# Antibody Fv mutants against an Acetobacteraceae response regulator

The target was a response regulator from Acetobacteraceae.

Target sequence: MAILLVEDDTAIRLTIAEHMEDLGVEVLDAADAETAHAILRQPPGRITVLVTDLNLGPGENGLVLAARARRRLPGLRIVYATGSPELLRNRLVRPWESLFIKPFDACRLAAEVQALDHALLSAAPPARVGG

Starting Fv, numbered sequentially along each chain: VH: EVQLVESGGGLVQPGGSLRLSCVASGLDFDLPMDSWVRQAPGKGLEWVSAIDSDGDDTYYSDSVKGRFTISRDSSMNTLYLQMDSLRVEDTAVYFCARHRSPIYYSPSVSNNALEYWGQGTLVTVSS VL: QSVVTQPPSVSAAPGQKVTISCSGGSFNPVLFIVSWYQQLPGTAPKLLIYDNNKRPSGIPDRFSGSKSGTSATLDITGLQTGDEADYYCGTADKIRPQFVFGGGTKLTVL

Backbone model:
């Protein structure tokens, strides 16, 4: 069981990953959406949570990444961790998603991700629900 | 500012069907997230169903899965609840409700709160 | 039975304080984030508190919320007879995508 962390700033990404690993969470990290999709196409195990910034530099942004990842993995939980919350525009974060706005407490982010990962380890993946 | 008005409630036999509508006015988002919540006579609130802002994802309580279908016509600004295979236990006032907009400057923003509510429409399932 | 529990009733005299509890004992404490709703007799619910302790515009500060672990409270001070209503807590379940209400608490102002 692992989580996928997508953050283009190397220092921020490594800091977040360290906090999560200190809580026993297995982290797969990516600096951009292309690398994240490569992991999602051939995951080394079940991925329970996607943690993504909205602004990922050149290429696909974190909203588009999250939408595509959810279609591929319907049981995936989404956590946004961003300095650019305006990129949500008129889209609402779902009640079952989370939003952390930079600067945030990395310990709080890691604790929430651990809680999601741990609870999903003991549950069957939800069936895809679509309209 | 946002106003929600339900319609389509009434008396129906067990096994029957009804379609509820909720018309929204005063919108401040292109892509809102809406829920149906019901309240049986003398009972508490029970969340029934939700649809996300673009209509791609729908969610249902276990009590209604497979019998109810939530949908939206965004061009008409109308939310629907198609209720099939109705049971006496489905007797309730049905409210539509709109989730609160995100607050972009809070460290743990959630839109799980139901900020706007309609007046409700009564559905009675009885022989 | 709701996985979120509230006492069925509470009462206090006008001008006093009352506390209404909400327990999400089966939730992970980190994931338990609560909203509170007031339902006056014969009316639709009204949002009082979101994100555990925040008030929407127009809600007086004599209504306040707090959360510790899987226990949340709504405090109402300076009780008025117009506060007689049913009060619900609600939370999103991030593991099984759904919204959950507590069973409701009837407030009587004696």
């Amino acid at each position: 069981m692992a989580i996928l962390l997508v953050e283009d700033d190397t220092a921020i990404r490594l800091t977040i990953a360290e906090h999560m690993e200190d809580l026993g969470v297995e982290v797969l990290d990516a600096a951009d959406a292309e690398t994240a999709h490569a992991i999602l196409r051939q995951p080394p195990g079940r991925i329970t949570v996607l943690v993504t910034d909205l602004n990922l530099g050149p290429g696909e942004n974190g909203l588009v990444l999250a939408a595509r990842a959810r279609r591929r993995l319907p049981g995936l939980r989404i956590v946004y961790a961003t300095g650019s919350p305006e990129l949500l525009r008129n889209r609402l974060v779902r009640p079952w998603e989370s939003l952390f706005i930079k600067p945030f407490d990395a310990c709080r982010l890691a604790a929430e991700v651990q809680a999601l990962d741990h609870a999903l380890l003991s549950a069957a993946p939800p069936a895809r629900v679509g309209g | 500012e946002v106003q929600l008005v339900e319609s389509g409630g009434g008396l129906v036999q067990p096994g029957g069907s009804l379609r509820l509508s909720c018309v929204a006015s005063g919108l401040d988002f292109d892509l809102p997230m809406d829920s149906w919540v019901r309240q049986a006579p003398g009972k508490g609130l029970e969340w029934v169903s939700a649809i996300d802002s673009d209509g791609d994802d729908t969610y249902y309580s276990d009590s209604v899965k497979g019998r109810f279908t939530i949908s939206r016509d965004s061009s008409m600004n109308t939310l629907y609840l198609q209720m099939d295979s109705l049971r006496v236990e489905d007797t309730a006032v049905y409210f539509c409700a709109r989730h609160r907009s995100p607050i972009y400057y809070s460290p743990s923003v959630s839109n799980n709160a139901l900020e706007y509510w309609g007046q409700g429409t009564l559905v009675t399932v009885s022989s | 039975q709701s996985v979120v529990t509230q006492p069925p009733s509470v009462s206090a005299a006008p001008g006093q304080k009352v506390t209404i509890s909400c327990s999400g004992g089966s939730f992970n404490p980190v994931l338990f984030i609560v909203s509170w709703y007031q339902q006056l007799p014969g009316t639709a619910p009204k949002l009082l508190i979101y994100d555990n302790n925040k008030r929407p515009s127009g809600i007086p500060d004599r209504f306040s919320g707090s959360k510790s672990g899987t226990s949340a409270t709504l405090d109402i001070t300076g009780l008025q007879t117009g506060d007689e209503a049913d009060y619900y807590c609600g939370t999103a379940d991030k593991i099984r995508p759904q919204f959950v209400f507590g069973g409701g608490t009837k407030l009587t102002v004696l």

All structures and shifts in binding here were predicted, not measured.

## Mutant 1

Light I95→V, Q98→E and F99→Y brought a large predicted decline from the starting design, and no reliable pose emerged. Light I95 had rested against target A119 and L120, with a backbone hydrogen bond to R77, while the other two only grazed W96. Valine may have been too short for that hydrophobic patch, though the new negative charge could also have mattered.

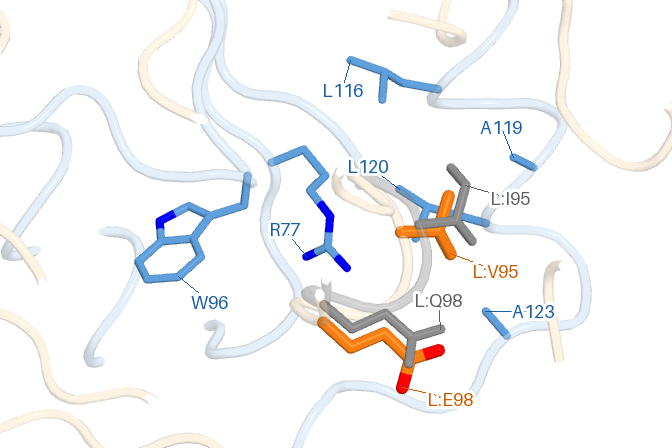
Light I95→V and Q98→E near target R77, W96, A119 and L120, with old side chains gray, new ones orange and target residues blue. Only one of the repeated predictions is pictured each time, with dashes for its possible hydrogen bonds; the text follows the consensus of the predictions, so the two can differ.

## Mutant 2

Here's what heavy D56→E and P102→L with light L31→R did: they sharply lowered predicted affinity, leaving no trustworthy pose. Light L31 had lain against target E112, A115 and L116, a mostly nonpolar helix surface that might resist a charge. Heavy D56 had no steady contact, but P102 had touched target L92 and perhaps stiffened CDR-H3.

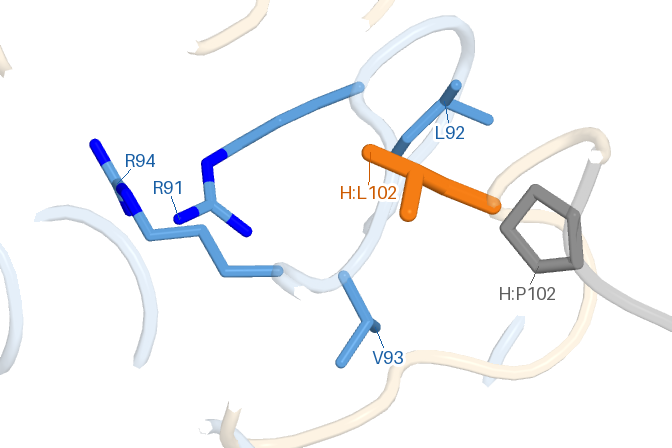
Heavy P102→L near target R91 to R94, with the mutant laid onto the earlier pose.

## Mutant 3

With heavy Y59→I, P102→Y and N111→M, the Fv was predicted to perform far worse than the running best and could not be placed confidently. Heavy Y59 had hydrogen-bonded to target R94 and W96, and N111 to the V93 backbone. Neither replacement side chain could supply those bonds, and the proline beside target L92 was gone again.

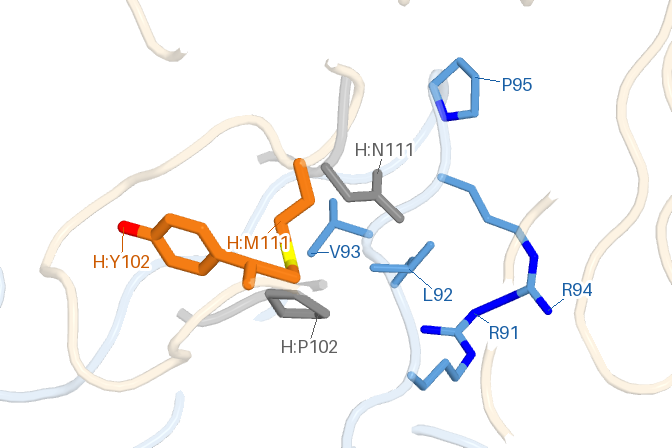
Heavy P102→Y and N111→M beside target R91 to P95.

## Mutant 4

Heavy L31→N and N111→Q with light P97→L gave no real departure from the running best in predicted affinity. Heavy Q111 lost the hydrogen bond to the target V93 backbone, while heavy N31 found R91. Light L97 covered target R77 and W96 as proline had. Either these changes mattered little or they cancelled out.

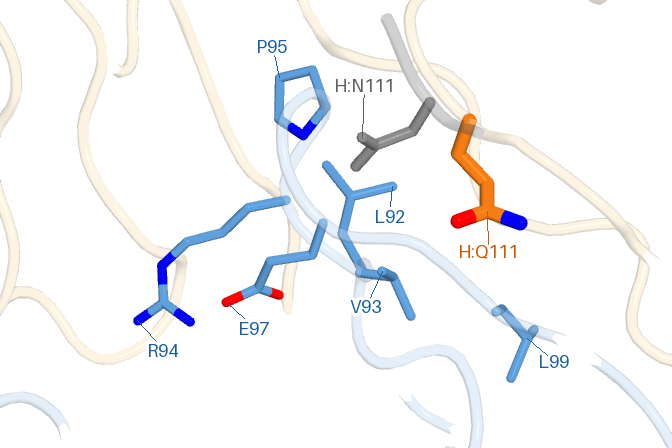
Heavy N111→Q near target V93, R94 and P95.

## Mutant 5

Heavy F29→D and M33→Y with light K94→P cut predicted affinity severely, and no dependable pose remained. Heavy F29 had leaned on target N90 and L92, and M33 on P95 and W96. Light K94 had bonded to target R77 and S98 and formed a salt bridge with E112. Proline has neither that charge nor a backbone NH, and aspartate suits a leucine neighbour poorly, so several explanations were plausible.

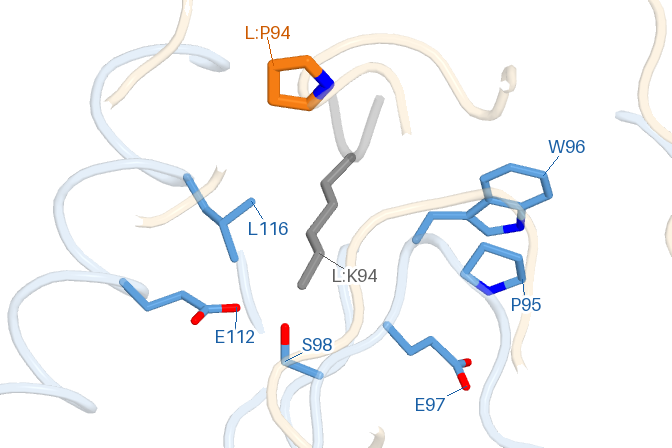
Light K94→P near target W96, S98 and E112, with the mutant laid onto the earlier pose.

## Mutant 6

The mutant carrying heavy T58→V with light V30→T and P97→S fared worse than the running best in the prediction. Heavy 58 stayed off the target, and light T30 still met target E112. Light S97 kept target W96 but lost R77, suggesting serine was too small. Heavy N111 also lost its bond to target V93, although mutant 4 had tolerated that.

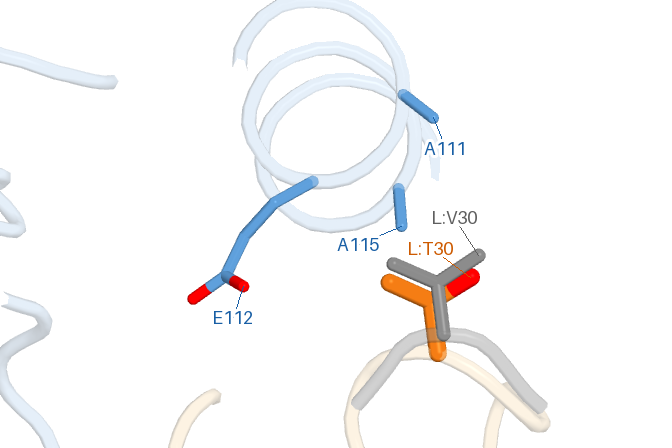
Light V30→T beside target A111, E112 and A115.

## Mutant 7

Heavy S101→R and S106→V with light P97→L yielded a predicted improvement, and all three were carried forward. Heavy S101 had only brushed target L92, whereas the longer arginine lay against it and hydrogen-bonded to the R89 backbone. Heavy V106 still just grazed target I101, and light L97 retained R77 and W96. The arginine looked the likeliest contributor, but it was never tested alone.

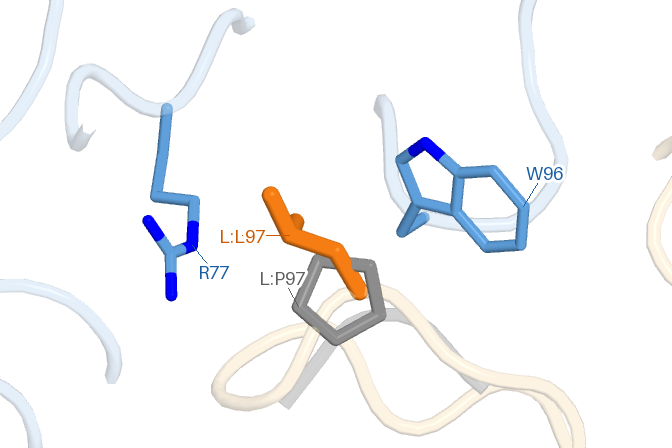
Light P97→L beside target R77 and W96.

## Mutant 8

Heavy P32→Y and M33→R with light N28→S raised predicted affinity further, making this the running best. Heavy M33 had spread across target L92, R94, P95 and W96. Arginine kept P95 and added a hydrogen bond to the V93 backbone, a good chemical match for an exposed loop carbonyl.

Heavy Y32 only skimmed target L92, and light S28 eased off A115. Heavy L31, D52 and D54 gained contacts with target L92, while heavy D57 lost its salt bridge to R70. The benefit may have come from this wider rearrangement.

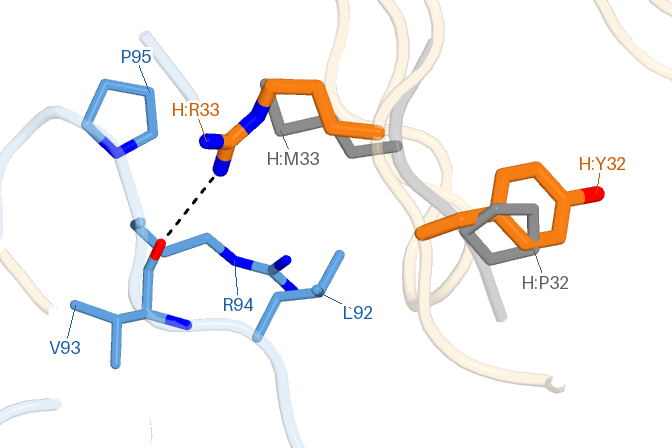
Heavy M33→R and P32→Y near target L92 to P95, with the old binder laid onto the new pose.

## Mutant 9

Against the target, heavy D54→T and Y104→E with light L97→I were predicted to do worse than the running best. Heavy D54 had formed a salt bridge with target R94 and hydrogen-bonded to the L92 backbone, but the shorter, neutral threonine held no steady contact. That was the clearest suspect, since heavy E104 still grazed target R89 and light I97 kept R77, P95 and W96.

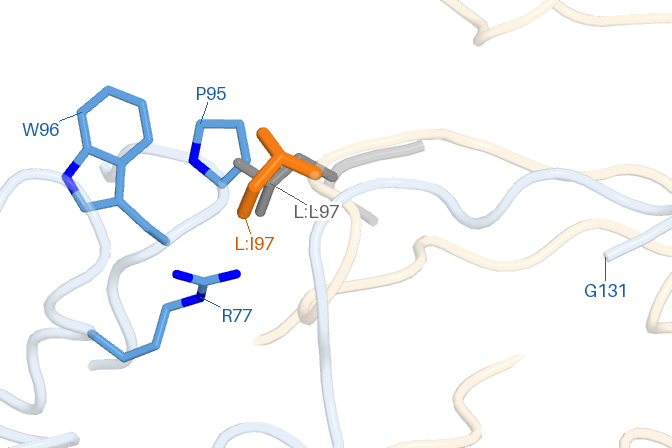
Light L97→I beside target R77, P95 and W96.

## Mutant 10

For heavy R33→F and Y59→W with light S28→M, the prediction was a decline from the running best. Heavy F33 covered target L92 through P95 but could not hydrogen-bond to V93, and heavy D52 and D54 let go of L92. Heavy W59 kept only target W96, while light M28 reached A115 and H118. The added nonpolar contact apparently did not make up for the losses.

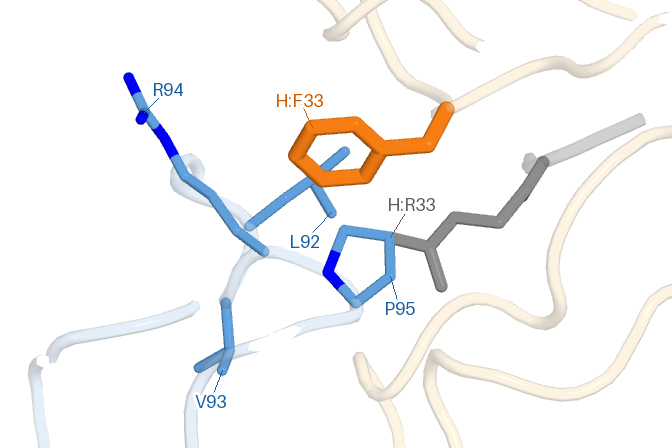
Heavy R33→F beside target L92 to P95.

## Mutant 11

Heavy L31→F and R33→Q with light S28→I lowered predicted affinity steeply. The pose shifted, and heavy D54 lost hydrogen bonds to target L92 and R94. Heavy F31 kept target N90 and R91 but not L92, heavy Q33 missed the V93 bond, and light I28 settled on A115. The two CDR-H1 changes may have unseated the target loop.

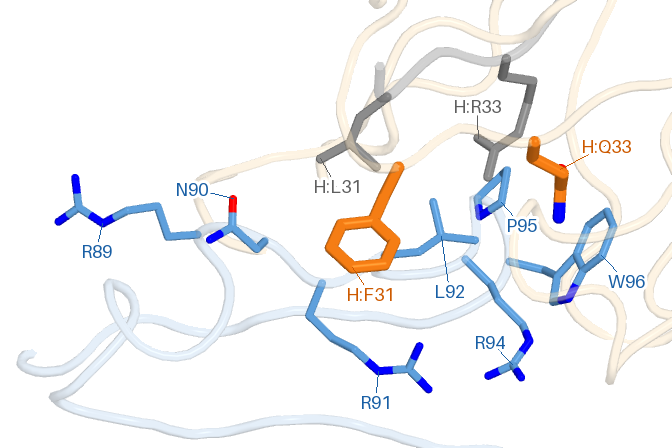
Heavy L31→F and R33→Q near target N90, R91, L92 and P95.

## Mutant 12

Heavy R33→H, Y59→D and Y105→H left the Fv far behind the running best in predicted binding. Heavy H33 preserved the target V93 hydrogen bond, so that bond alone was evidently insufficient. Heavy D59 bonded to target W96 but lost P95, and heavy 105 remained marginal. Heavy L31 and D52 both slipped off target L92, which may have contributed.

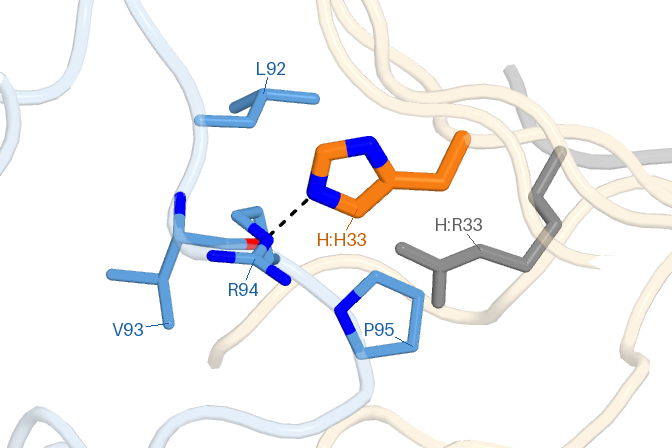
Heavy R33→H beside target L92 to P95.

## Mutant 13

A large predicted decline followed heavy L31→Y with light V30→L and L97→A. Heavy Y31 lost target R91. Light V30 had touched target R108, A111 and E112, with a backbone bond to R108, but leucine kept only A111. Light A97 gave up target R77 and W96 and scarcely reached P95, echoing the earlier serine. All three sites lost contact, so the blame could not be divided.

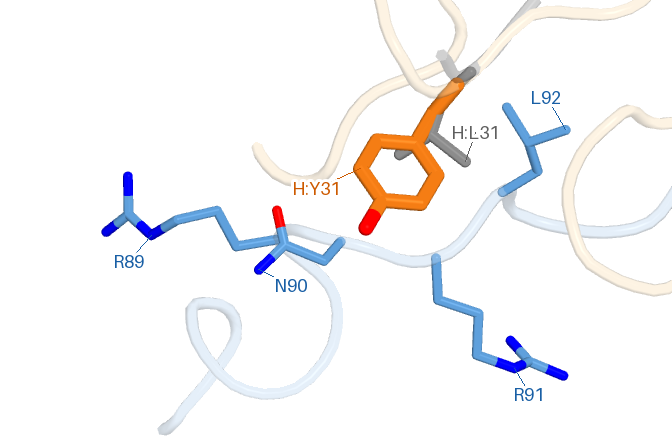
Heavy L31→Y beside target R89 to L92.

## Mutant 14

Heavy Y32→S, R33→K and P107→K greatly reduced predicted affinity. Heavy K33 lost the target V93 bond and hardly met P95, suggesting that positive charge alone could not replace arginine. Heavy D54 also lost its backbone bond to target R94. Heavy S32 and K107 made only glancing contacts, though both could have altered loop shape.

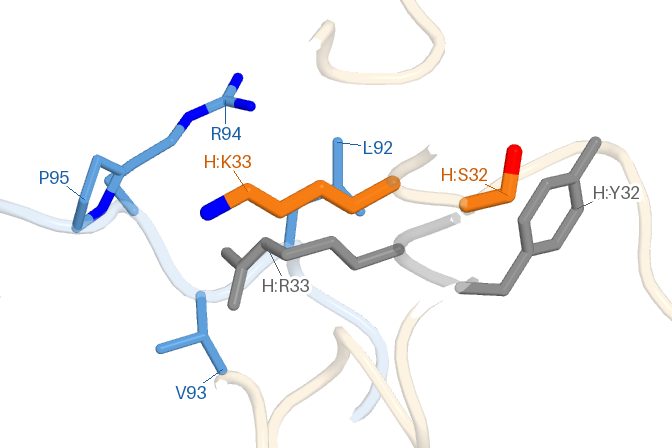
Heavy R33→K and Y32→S near target L92 to P95.

## Mutant 15

With heavy V109→I and light S28→T and L31→R, predicted performance fell far below the running best, and no credible pose was found. The first two changes were conservative, at sites with little or no contact. As in mutant 2, arginine replaced the leucine facing target E112, A115 and L116. It probably suited that patch poorly despite the nearby glutamate.

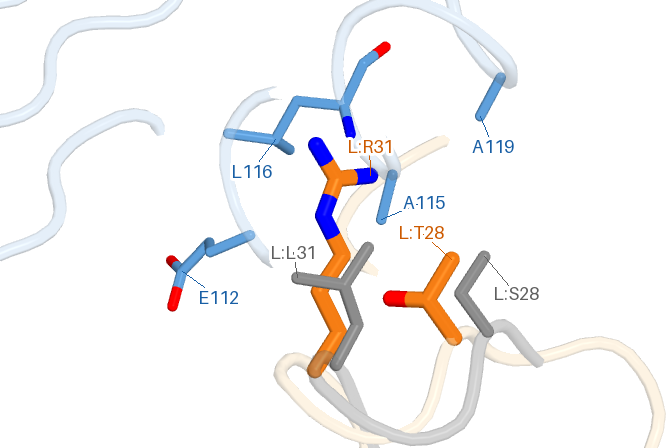
Light L31→R and S28→T near target E112, A115 and L116, with the mutant laid onto the earlier pose.

## Mutant 16

Heavy T58→N, Y59→N and Y104→E showed no appreciable predicted difference from the running best and were not kept. None of the new residues held a steady contact. Heavy 59 gave up target P95 and W96, and the bonds from heavy R33 to target V93 and heavy D54 to target L92 disappeared. Heavy D57 on target W96 and heavy Y105 on R89 may have compensated, but the contacts did not really explain the result.

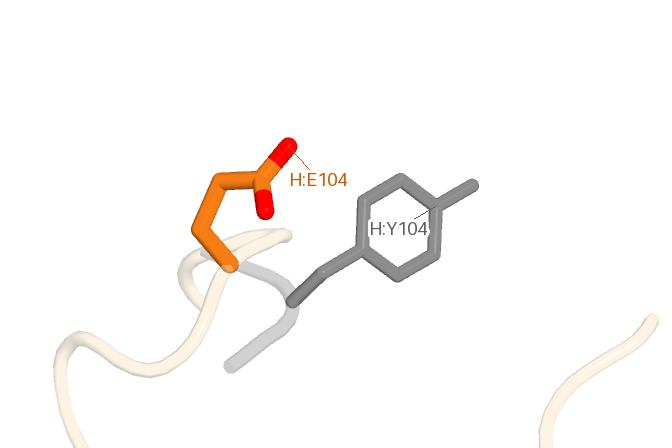
Heavy Y104→E, with no target residue close enough to be drawn.

## The final design

Mutant 8 was best overall, predicted to bind far better than the start and with a confidently modelled interface. It carried heavy P32→Y, M33→R, S101→R and S106→V, plus light N28→S and P97→L.

Final sequence: VH: EVQLVESGGGLVQPGGSLRLSCVASGLDFDLYRDSWVRQAPGKGLEWVSAIDSDGDDTYYSDSVKGRFTISRDSSMNTLYLQMDSLRVEDTAVYFCARHRRPIYYVPSVSNNALEYWGQGTLVTVSS VL: QSVVTQPPSVSAAPGQKVTISCSGGSFSPVLFIVSWYQQLPGTAPKLLIYDNNKRPSGIPDRFSGSKSGTSATLDITGLQTGDEADYYCGTADKIRLQFVFGGGTKLTVL

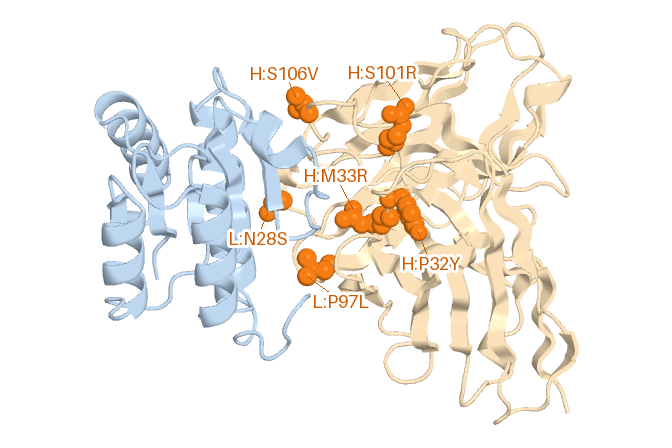
The whole final complex, with the target pale blue, the binder pale orange and side chains that differ from the start as orange spheres.

## What this target wants

Because changes always came in threes, these preferences are inferences. Along the target's N90 to W96 loop, the predictions favored leucine at heavy 31, arginine at heavy 33, and aspartates at heavy 52, 54 and 57 around target R94. Arginine at heavy 101 accompanied a gain, though it was not among the final design's main contacts. Heavy Y59 covered target P95 and W96 but appeared replaceable.

On the target's R108 to L120 helix, they favored the aliphatic light V30, L31 and I95. Near target R77, P95 and W96, they favored lysine at light 94 for hydrogen bonding and leucine at light 97 for packing.

The predictions argued against arginine at light 31, proline at light 94, small residues at light 97 and aromatics at heavy 31. They also disfavored replacing heavy D54 or P102, or swapping heavy R33 for phenylalanine, glutamine, histidine or lysine.